The surface this nanobody covers lies on a winged helix-turn-helix domain-containing protein from Nocardioides. It runs from a set of strands, where a tryptophan and a leucine offer nonpolar footholds, across a helix bearing small residues and a tyrosine, to an arginine-rich edge.

Target sequence: MDGVDPFDGHVWTLASGGDGILEVNAVRFDPATCRVWVDLEERPRLPPKQARMLGYLMANAGRVVSREELMLRVWRHRTWTSTKTVDVHVQWLRRSLGDTAEPRRFLTTVWGRGYRFELGTAPTTATAP

Starting nanobody (VHH) sequence: QVQLQESGGGLVQAGGSLRLSCAASGTLDDFLLIGWYRQAPGKERELVAGILLNGRANYADSVKSRFTISRDNAKNTVYLQMNSLKPEDTAVYYCAALDVFTLRFDYWGQGTQVTVSS

Computed backbone of the complex, before any changes:
């Protein structure tokens, strides 16, 4: 069955109105305003570096992104520093998303490789009121 | 400075198909999201399809199941396959890209006309 979409059971949507809002797992992120929602509840607006990191990770959801790649894309080709700033910003982003306990809902460390934004699972259609 | 160039528009009968192409002058990896907008006369521009860096696609409800967006990283090109076309799909179609760094739709093509006759 070649019709199995690797994204089946995982939600990614484009918001109506043309703003390019990203939605993966239980996170909705508006790049234009740096506004973010988790489980449909708005959280404090992200600082610019966290917003850029979140956008990049969500656009690559399911793929492991190395610290070096994050340095290049989020810090824009700055290679003179260690990659420790990436770890610090992931820690801050986890706090901003309420993703502070293991196992992580959204931002997984893949030891020896980097970080992954988790695709999650599709909401069940059997949710009772 | 990356440029986007659309092609593949034209006149087609209702029920027909067209394939639009959006060729980028640089790597598609510089964009978080590449999408197709359309604008009919007197209407606001609307996003009808988008594709992320990882290949995930999403669509406006009005074109779901009829349109398919895809990307070919080797050719730095994004495609919009439009099937079962309706007169209401008549519009200028624009390719647009969300910049990885600025988080804005900074790149737009010139547009290509799609006209669907009844």
């Amino acid at each position: 069955m070649d019709g199995v979409d690797p994204f089946d059971g995982h939600v990614w949507t484009l918001a109506s109105g043309g703003d390019g809002i990203l939605e993966v797992n239980a996170v909705r992120f508006d790049p234009a305003t740096c506004r973010v929602w988790v489980d449909l509840e708005e959280r404090p607006r992200l600082p610019p570096k966290q917003a850029r990191m979140l956008g990049y990770l969500m656009a690559n959801a399911g793929r492991v992104v190395s610290r070096e790649e994050l340095m290049l894309r989020v810090w824009r080709h700055r290679t003179w520093t260690s990659t420790k700033t990436v770890d610090v910003h992931v820690q801050w982003l986890r706090r901003s998303l309420g993703d502070t306990a293991e196992p992580r809902r959204f931002l997984t460390t893949v030891w020896g490789r980097g970080y992954r934004f988790e695709l999650g699972t599709a909401p069940t259609t059997a949710t009772a009121p | 400075q990356v440029q986007l160039q659309e092609s593949g528009g034209g006149l087609v009968q209702a029920g027909g198909s067209l394939r639009l192409s959006c060729a980028a002058s640089g790597t598609l990896d510089d964009f978080l999201l590449i999408g197709w907008y359309r604008q009919a006369p007197g209407k606001e521009r609307e996003l009808v399809a988008g594709i992320l860096l990882n290949g995930r696609a999403n669509y406006a409800d009005s074109v779901k199941s009829r349109f398919t967006i895809s990307r070919d990283n080797a050719k730095n090109t994004v495609y919009l396959q439009m099937n079962s076309l309706k007169p209401e799909d008549t519009a200028v179609y624009y390719c647009a890209a969300l910049d990885v760094f600025t988080l804005r739709f900074d790149y737009w093509g010139q547009g290509t006309q799609v006209t669907v006759s009844s």

All the structures and outcomes described here are computed, and none has been measured. Residues are numbered sequentially along each chain, without an antibody numbering scheme. Each round makes a substitution in the current lead, the best design so far, and compares the variant with it.

## Round 1: Asp30Trp

The binder's Asp30, in CDR1, forms a salt bridge with the target's Arg73. Asp30Trp is expected to weaken the complex.

The tryptophan lies against the target's Leu72, Arg73 and Arg76, and the binder's Asp29 gains a backbone hydrogen bond to Arg73. However, the salt bridge is gone, and CDR2 loses contacts with the target's Ala59 and Asn60. These losses probably outweigh the new packing, and the starting design remains the lead.

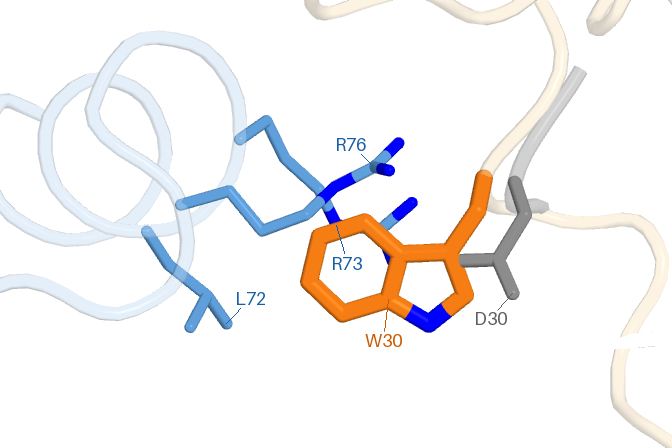
Asp30Trp beside the target's Leu72, Arg73 and Arg76, with the old side chain in gray, the new one in orange and target residues in blue. Here and below, any dashes link polar atoms that lie close in one sampled model; some don't hold up in repeat predictions, and the text doesn't count them.

## Round 2: Asp99Tyr

The binder's Asp99, in CDR3, has no lasting contact with the target. Introduced into the current lead, Asp99Tyr produces a predicted gain in binding.

The tyrosine hydrogen-bonds to the target's Arg76, and the binder's Phe101 now also touches the target's Arg73. The longer, stiffer side chain seems to bring a polar group within reach of the arginine-rich edge. This variant becomes the lead.

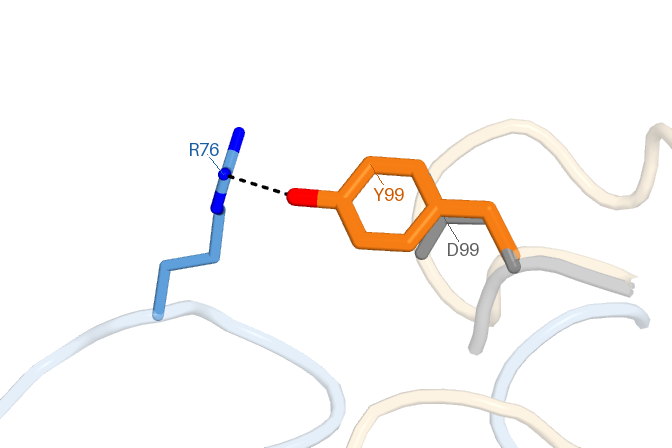
Asp99Tyr with the target's Arg76.

## Round 3: Leu33Asp

In CDR1, the binder's Leu33 rests on the target's Trp12. With Leu33Asp, the prediction is a far worse binder.

The variant has no reliably modelled binding arrangement, so its contacts cannot be read. A likely cause is that aspartate gives up nonpolar packing and brings a charge to a place where shedding water is costly. Leu33 stays.

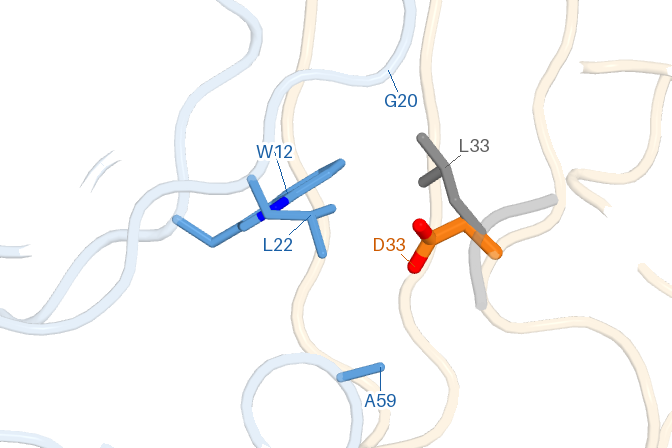
Leu33Asp, overlaid on the lead's pose, with the target's Trp12, Gly20, Leu22 and Ala59.

## Round 4: Leu53Val

The binder's Leu53, in CDR2, spans the target's Tyr56, Ala59 and Asn60. Leu53Val is expected to weaken the complex.

Valine reaches only Ala59. Next door, the binder's Asn54 trades its hydrogen bond to the backbone of the target's Ala61 for one to Ala59. Valine is one carbon shorter and apparently cannot cover this end of the helix, so leucine is kept.

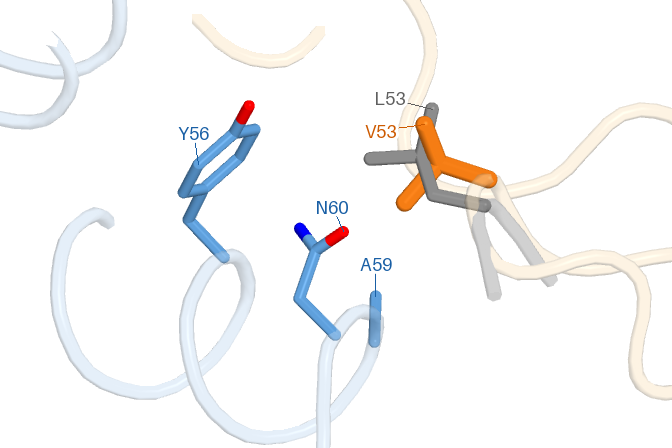
Leu53Val with the target's Tyr56, Ala59 and Asn60.

## Round 5: Phe101Ile

The binder's Phe101, in CDR3, touches the target's Arg52, Arg73 and Arg76, and its backbone hydrogen-bonds to Arg52. In the current lead, Phe101Ile improves predicted binding.

Isoleucine keeps the hydrogen bond and the packing on Arg52 and Arg76, while exchanging Arg73 for the target's Val74. Farther away, the binder's Leu47 and Leu52 pick up the target's Asp19 and Val11, respectively. A smaller, branched side chain may fit better among the arginine stems and let the whole nanobody settle. The lead now carries Asp99Tyr/Phe101Ile.

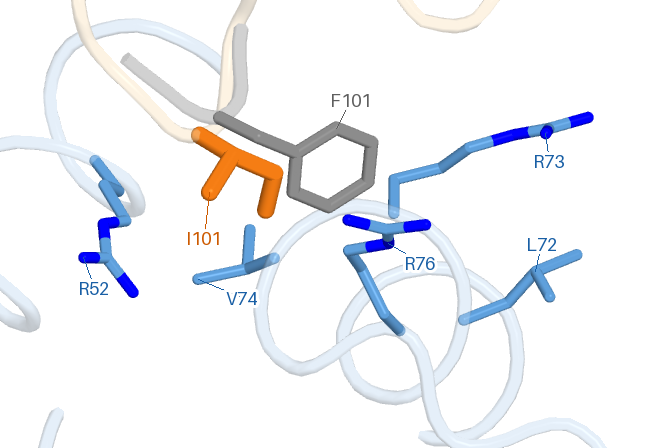
Phe101Ile amid the target's Arg52, Leu72, Arg73, Val74 and Arg76.

## Round 6: Asn54Met

The binder's Asn54, in CDR2, sits against the target's Ala59 and Asn60 and hydrogen-bonds to the backbones of Ala59 and Ala61. Asn54Met gives a much worse binder in the model.

Methionine keeps the backbone-to-backbone bond with Ala59 and touches Asn60 and Ala61, but the hydrogen bond to Ala61 disappears. CDR3 also loses contacts with the target's Asp19, Ala32 and Val74. Exposed backbone at a helix end generally suits a small polar partner, a role methionine probably cannot fill. The lead is unchanged.

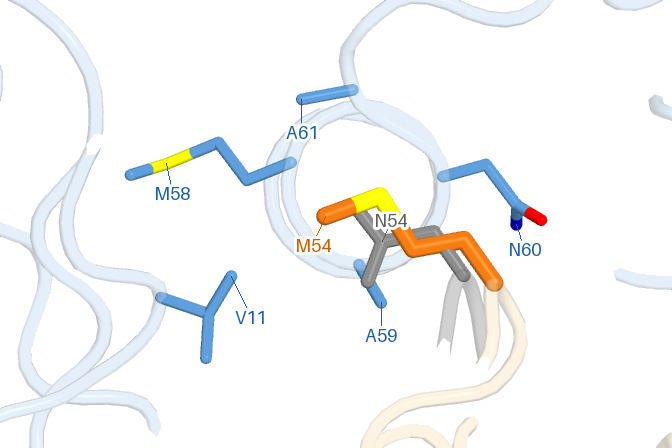
Asn54Met near the target's Val11, Met58, Ala59, Asn60 and Ala61.

## Round 7: Tyr99Gln

In the current lead, the binder's Tyr99 only grazes the target's Arg76. Tyr99Gln is expected to weaken the complex greatly.

Glutamine finds no stable partner. The binder's framework residues Tyr37 and Leu47 lose the target's Asp19, and the binder's Arg104 loses a hydrogen bond to the backbone of the target's Ala32. Such scattered effects suggest that the ring helps position CDR3, beyond anything it touches directly. Tyr99 is retained.

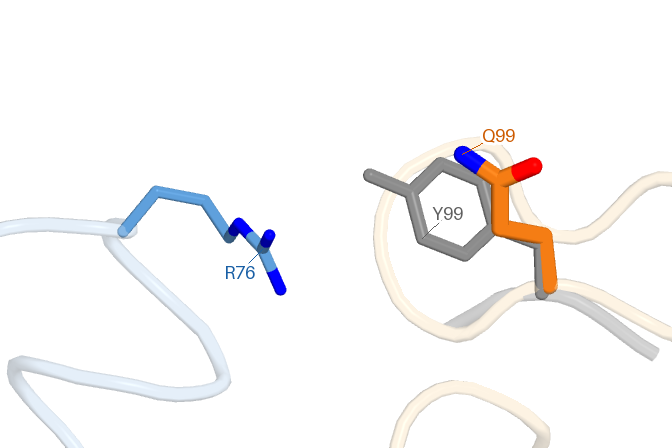
Tyr99Gln with the target's Arg76.

## Round 8: Leu32Tyr

The binder's Leu32, in CDR1, nestles against the target's Gly55, Tyr56 and Ala59. Introduced into the current lead, Leu32Tyr produces a large loss in predicted binding.

No dependable pose emerges. Glycine and alanine let a partner come very close to the helix, and the space that leucine fills there is probably too tight for a long, rigid ring. The substitution is dropped.

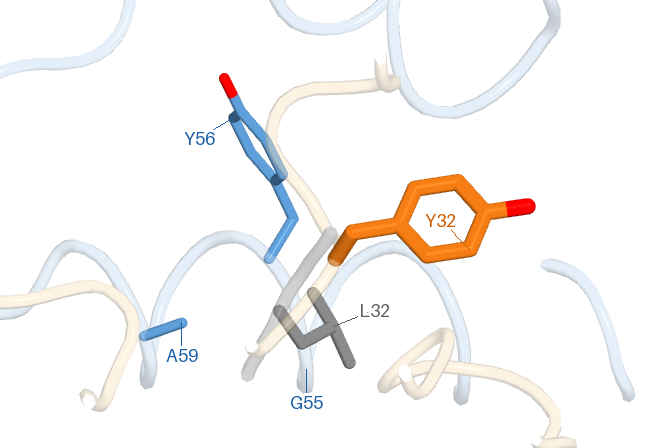
Leu32Tyr, overlaid on the lead's pose, with the target's Gly55, Tyr56 and Ala59.

## Round 9: Asp30Trp

The binder's Asp30 still pairs with the target's Arg73, now in a lead carrying Asp99Tyr/Phe101Ile. Here, Asp30Trp makes for a better predicted binder.

As in round 1, tryptophan covers the target's Leu72, Arg73 and Arg76, where its broad ring can lie along nonpolar stems and charged tips alike. This time CDR2 gains contacts: the binder's Gly50 makes a backbone hydrogen bond to the target's Trp12, and the binder's Arg56 meets the target's Leu119.

The reshaped CDR3 may let tryptophan fit without unseating CDR2, though neither earlier substitution can be singled out. A substitution's value can depend on its surroundings, and this one joins the lead.

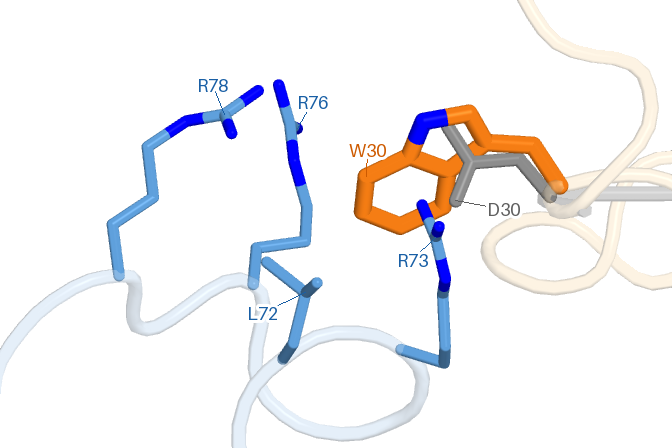
Asp30Trp with the target's Leu72, Arg73, Arg76 and Arg78.

## Round 10: Leu33Ile

The binder's Leu33 now contacts the target's Trp12 and Gly20. Leu33Ile is expected to leave the complex about as strong as before.

Isoleucine keeps both contacts and adds the target's Leu22. The two side chains match in size and nonpolar character, so they probably fill the site about equally well, and the extra contact brings no clear benefit. The lead keeps leucine.

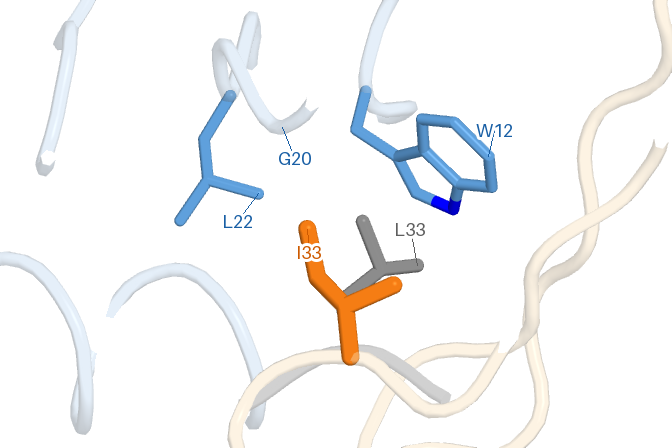
Leu33Ile with the target's Trp12, Gly20 and Leu22.

## Round 11: Val100Ile

The binder's Val100, in CDR3, leans on the target's Tyr56. Placed in the current lead, Val100Ile lowers predicted binding.

Isoleucine touches both Tyr56 and the target's Arg73, and the binder's Tyr99 regains its hydrogen bond to the target's Arg76. The binder's Arg56, however, loses the target's Leu119. These contacts do not clearly explain the decline, although the added bulk may shift the nanobody. Val100 stays.

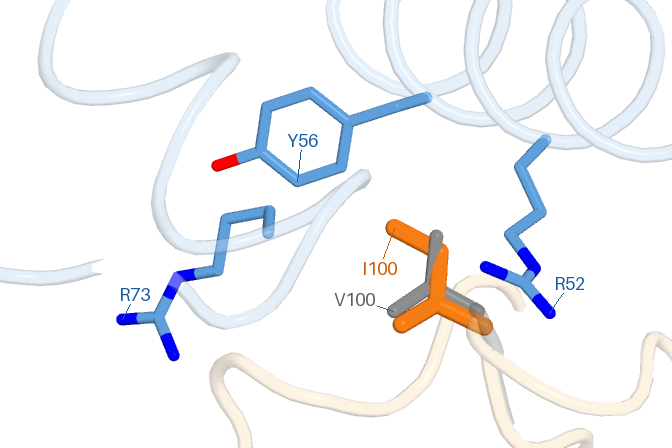
Val100Ile with the target's Arg52, Tyr56 and Arg73.

## Round 12: Tyr99Asn

The binder's Tyr99 makes only glancing contact with the target's Arg76 in the lead. With Tyr99Asn, the model points to a far worse binder.

The variant cannot be placed on the target with confidence. Like glutamine, asparagine can form hydrogen bonds but has no ring, which supports the idea that tyrosine's shape matters more than polarity alone. The lead stands.

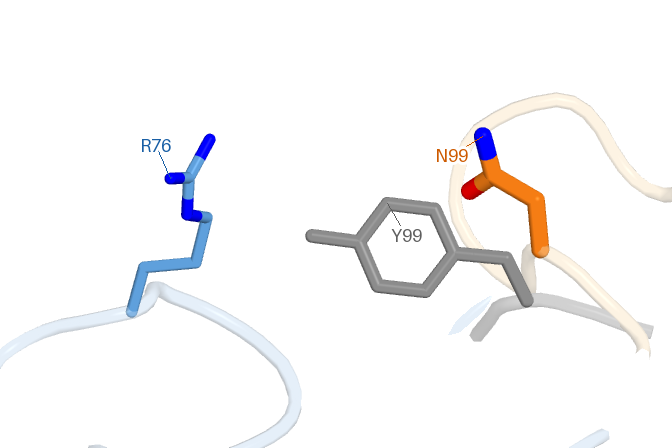
Tyr99Asn, overlaid on the lead's pose, with the target's Arg76.

## Round 13: Asn58Leu

The binder's Asn58, in CDR2, lies against the target's Trp12 and hydrogen-bonds to its backbone. Asn58Leu is expected to weaken the complex severely.

No convincing pose is found. Leucine is similar in size, but its side chain cannot form hydrogen bonds, so it would likely cover a polar backbone group on the target's strand without satisfying it. Asn58 is kept.

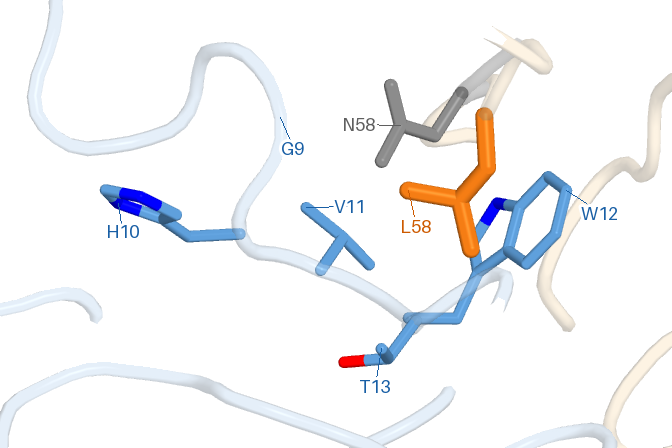
Asn58Leu, overlaid on the lead's pose, with the target's Gly9, His10, Val11, Trp12 and Thr13.

## Round 14: Tyr99Trp

The binder's Tyr99 again starts from its faint contact with the target's Arg76. Introduced into the current lead, Tyr99Trp produces a loss in predicted binding, though a milder one than either amide.

Tryptophan also just brushes Arg76, so the contacts do not account for the difference. An aromatic ring may preserve part of tyrosine's role, while the wider shape or missing hydroxyl suits the site less well. Tyrosine remains.

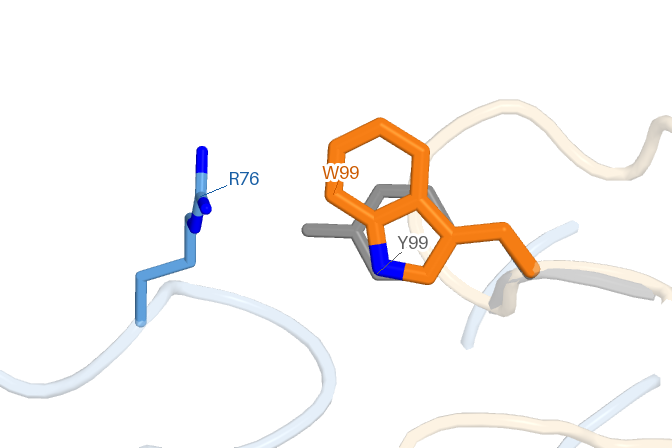
Tyr99Trp with the target's Arg76.

## Round 15: Leu33Tyr

The binder's Leu33 sits against the target's Trp12 and Gly20. Leu33Tyr yields a much poorer predicted binder.

The model settles on no trustworthy arrangement. Since isoleucine is tolerated and aspartate is not, the site appears to need a medium-sized nonpolar side chain, and tyrosine probably overfills it. Leucine is retained.

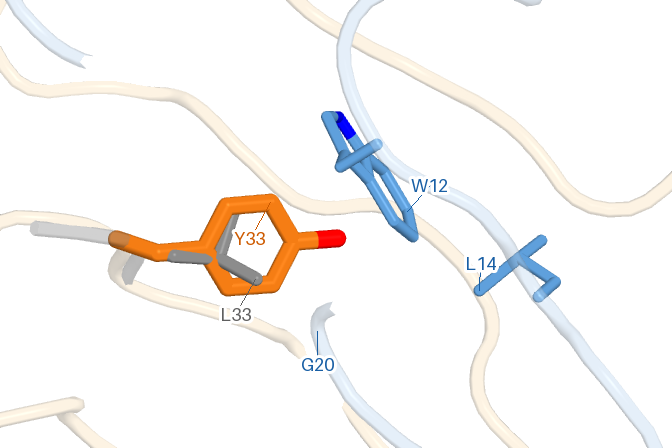
Leu33Tyr, overlaid on the lead's pose, with the target's Trp12, Leu14 and Gly20.

## The final design

The best design overall is the lead from round 9, carrying Asp30Trp/Asp99Tyr/Phe101Ile. It is predicted to bind far better than the starting nanobody, and its interface is modelled with confidence.

Final sequence: QVQLQESGGGLVQAGGSLRLSCAASGTLDWFLLIGWYRQAPGKERELVAGILLNGRANYADSVKSRFTISRDNAKNTVYLQMNSLKPEDTAVYYCAALYVITLRFDYWGQGTQVTVSS

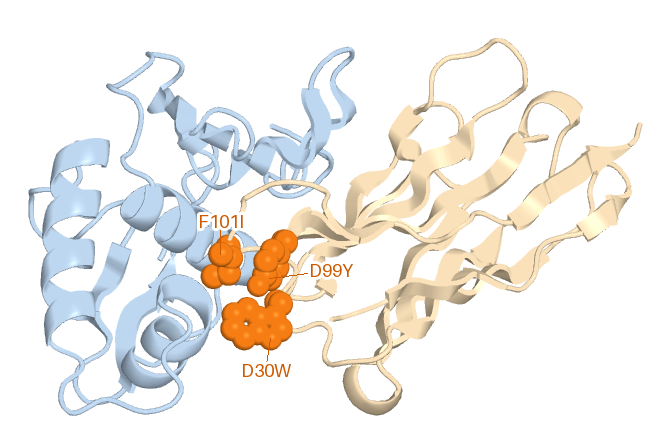
The whole final complex, with the target in pale blue, the binder in pale orange and the side chains that differ from the start as orange spheres.

## What this target wants

Across the center, the predictions favor closely fitted aliphatic side chains. The binder's Leu32, Leu53 and Val100 cover the helix around the target's Tyr56 and Ala59, while leucine or isoleucine at binder position 33 meets the target's Trp12. The binder's Leu47, Leu52, Leu103 and Phe105 extend this packing, though they remain untested.

Where the target exposes backbone, the predictions favor small polar partners: the binder's Asn54 at the target's Ala59 and Ala61, and the binder's Asn58 at the target's Trp12.

At the arginine-rich edge, they favor isoleucine at binder position 101, tyrosine at 99 despite its slight contact and, with those two in place, tryptophan at 30. In the final model, the binder's Asp29 supplies a salt bridge to the target's Arg73.

The changes to avoid in the binder, by these predictions, are tyrosine at 32 or 33, aspartate at 33, a shorter side chain at 53, a larger one at 100, nonpolar replacements at 54 or 58, and amides or tryptophan at 99.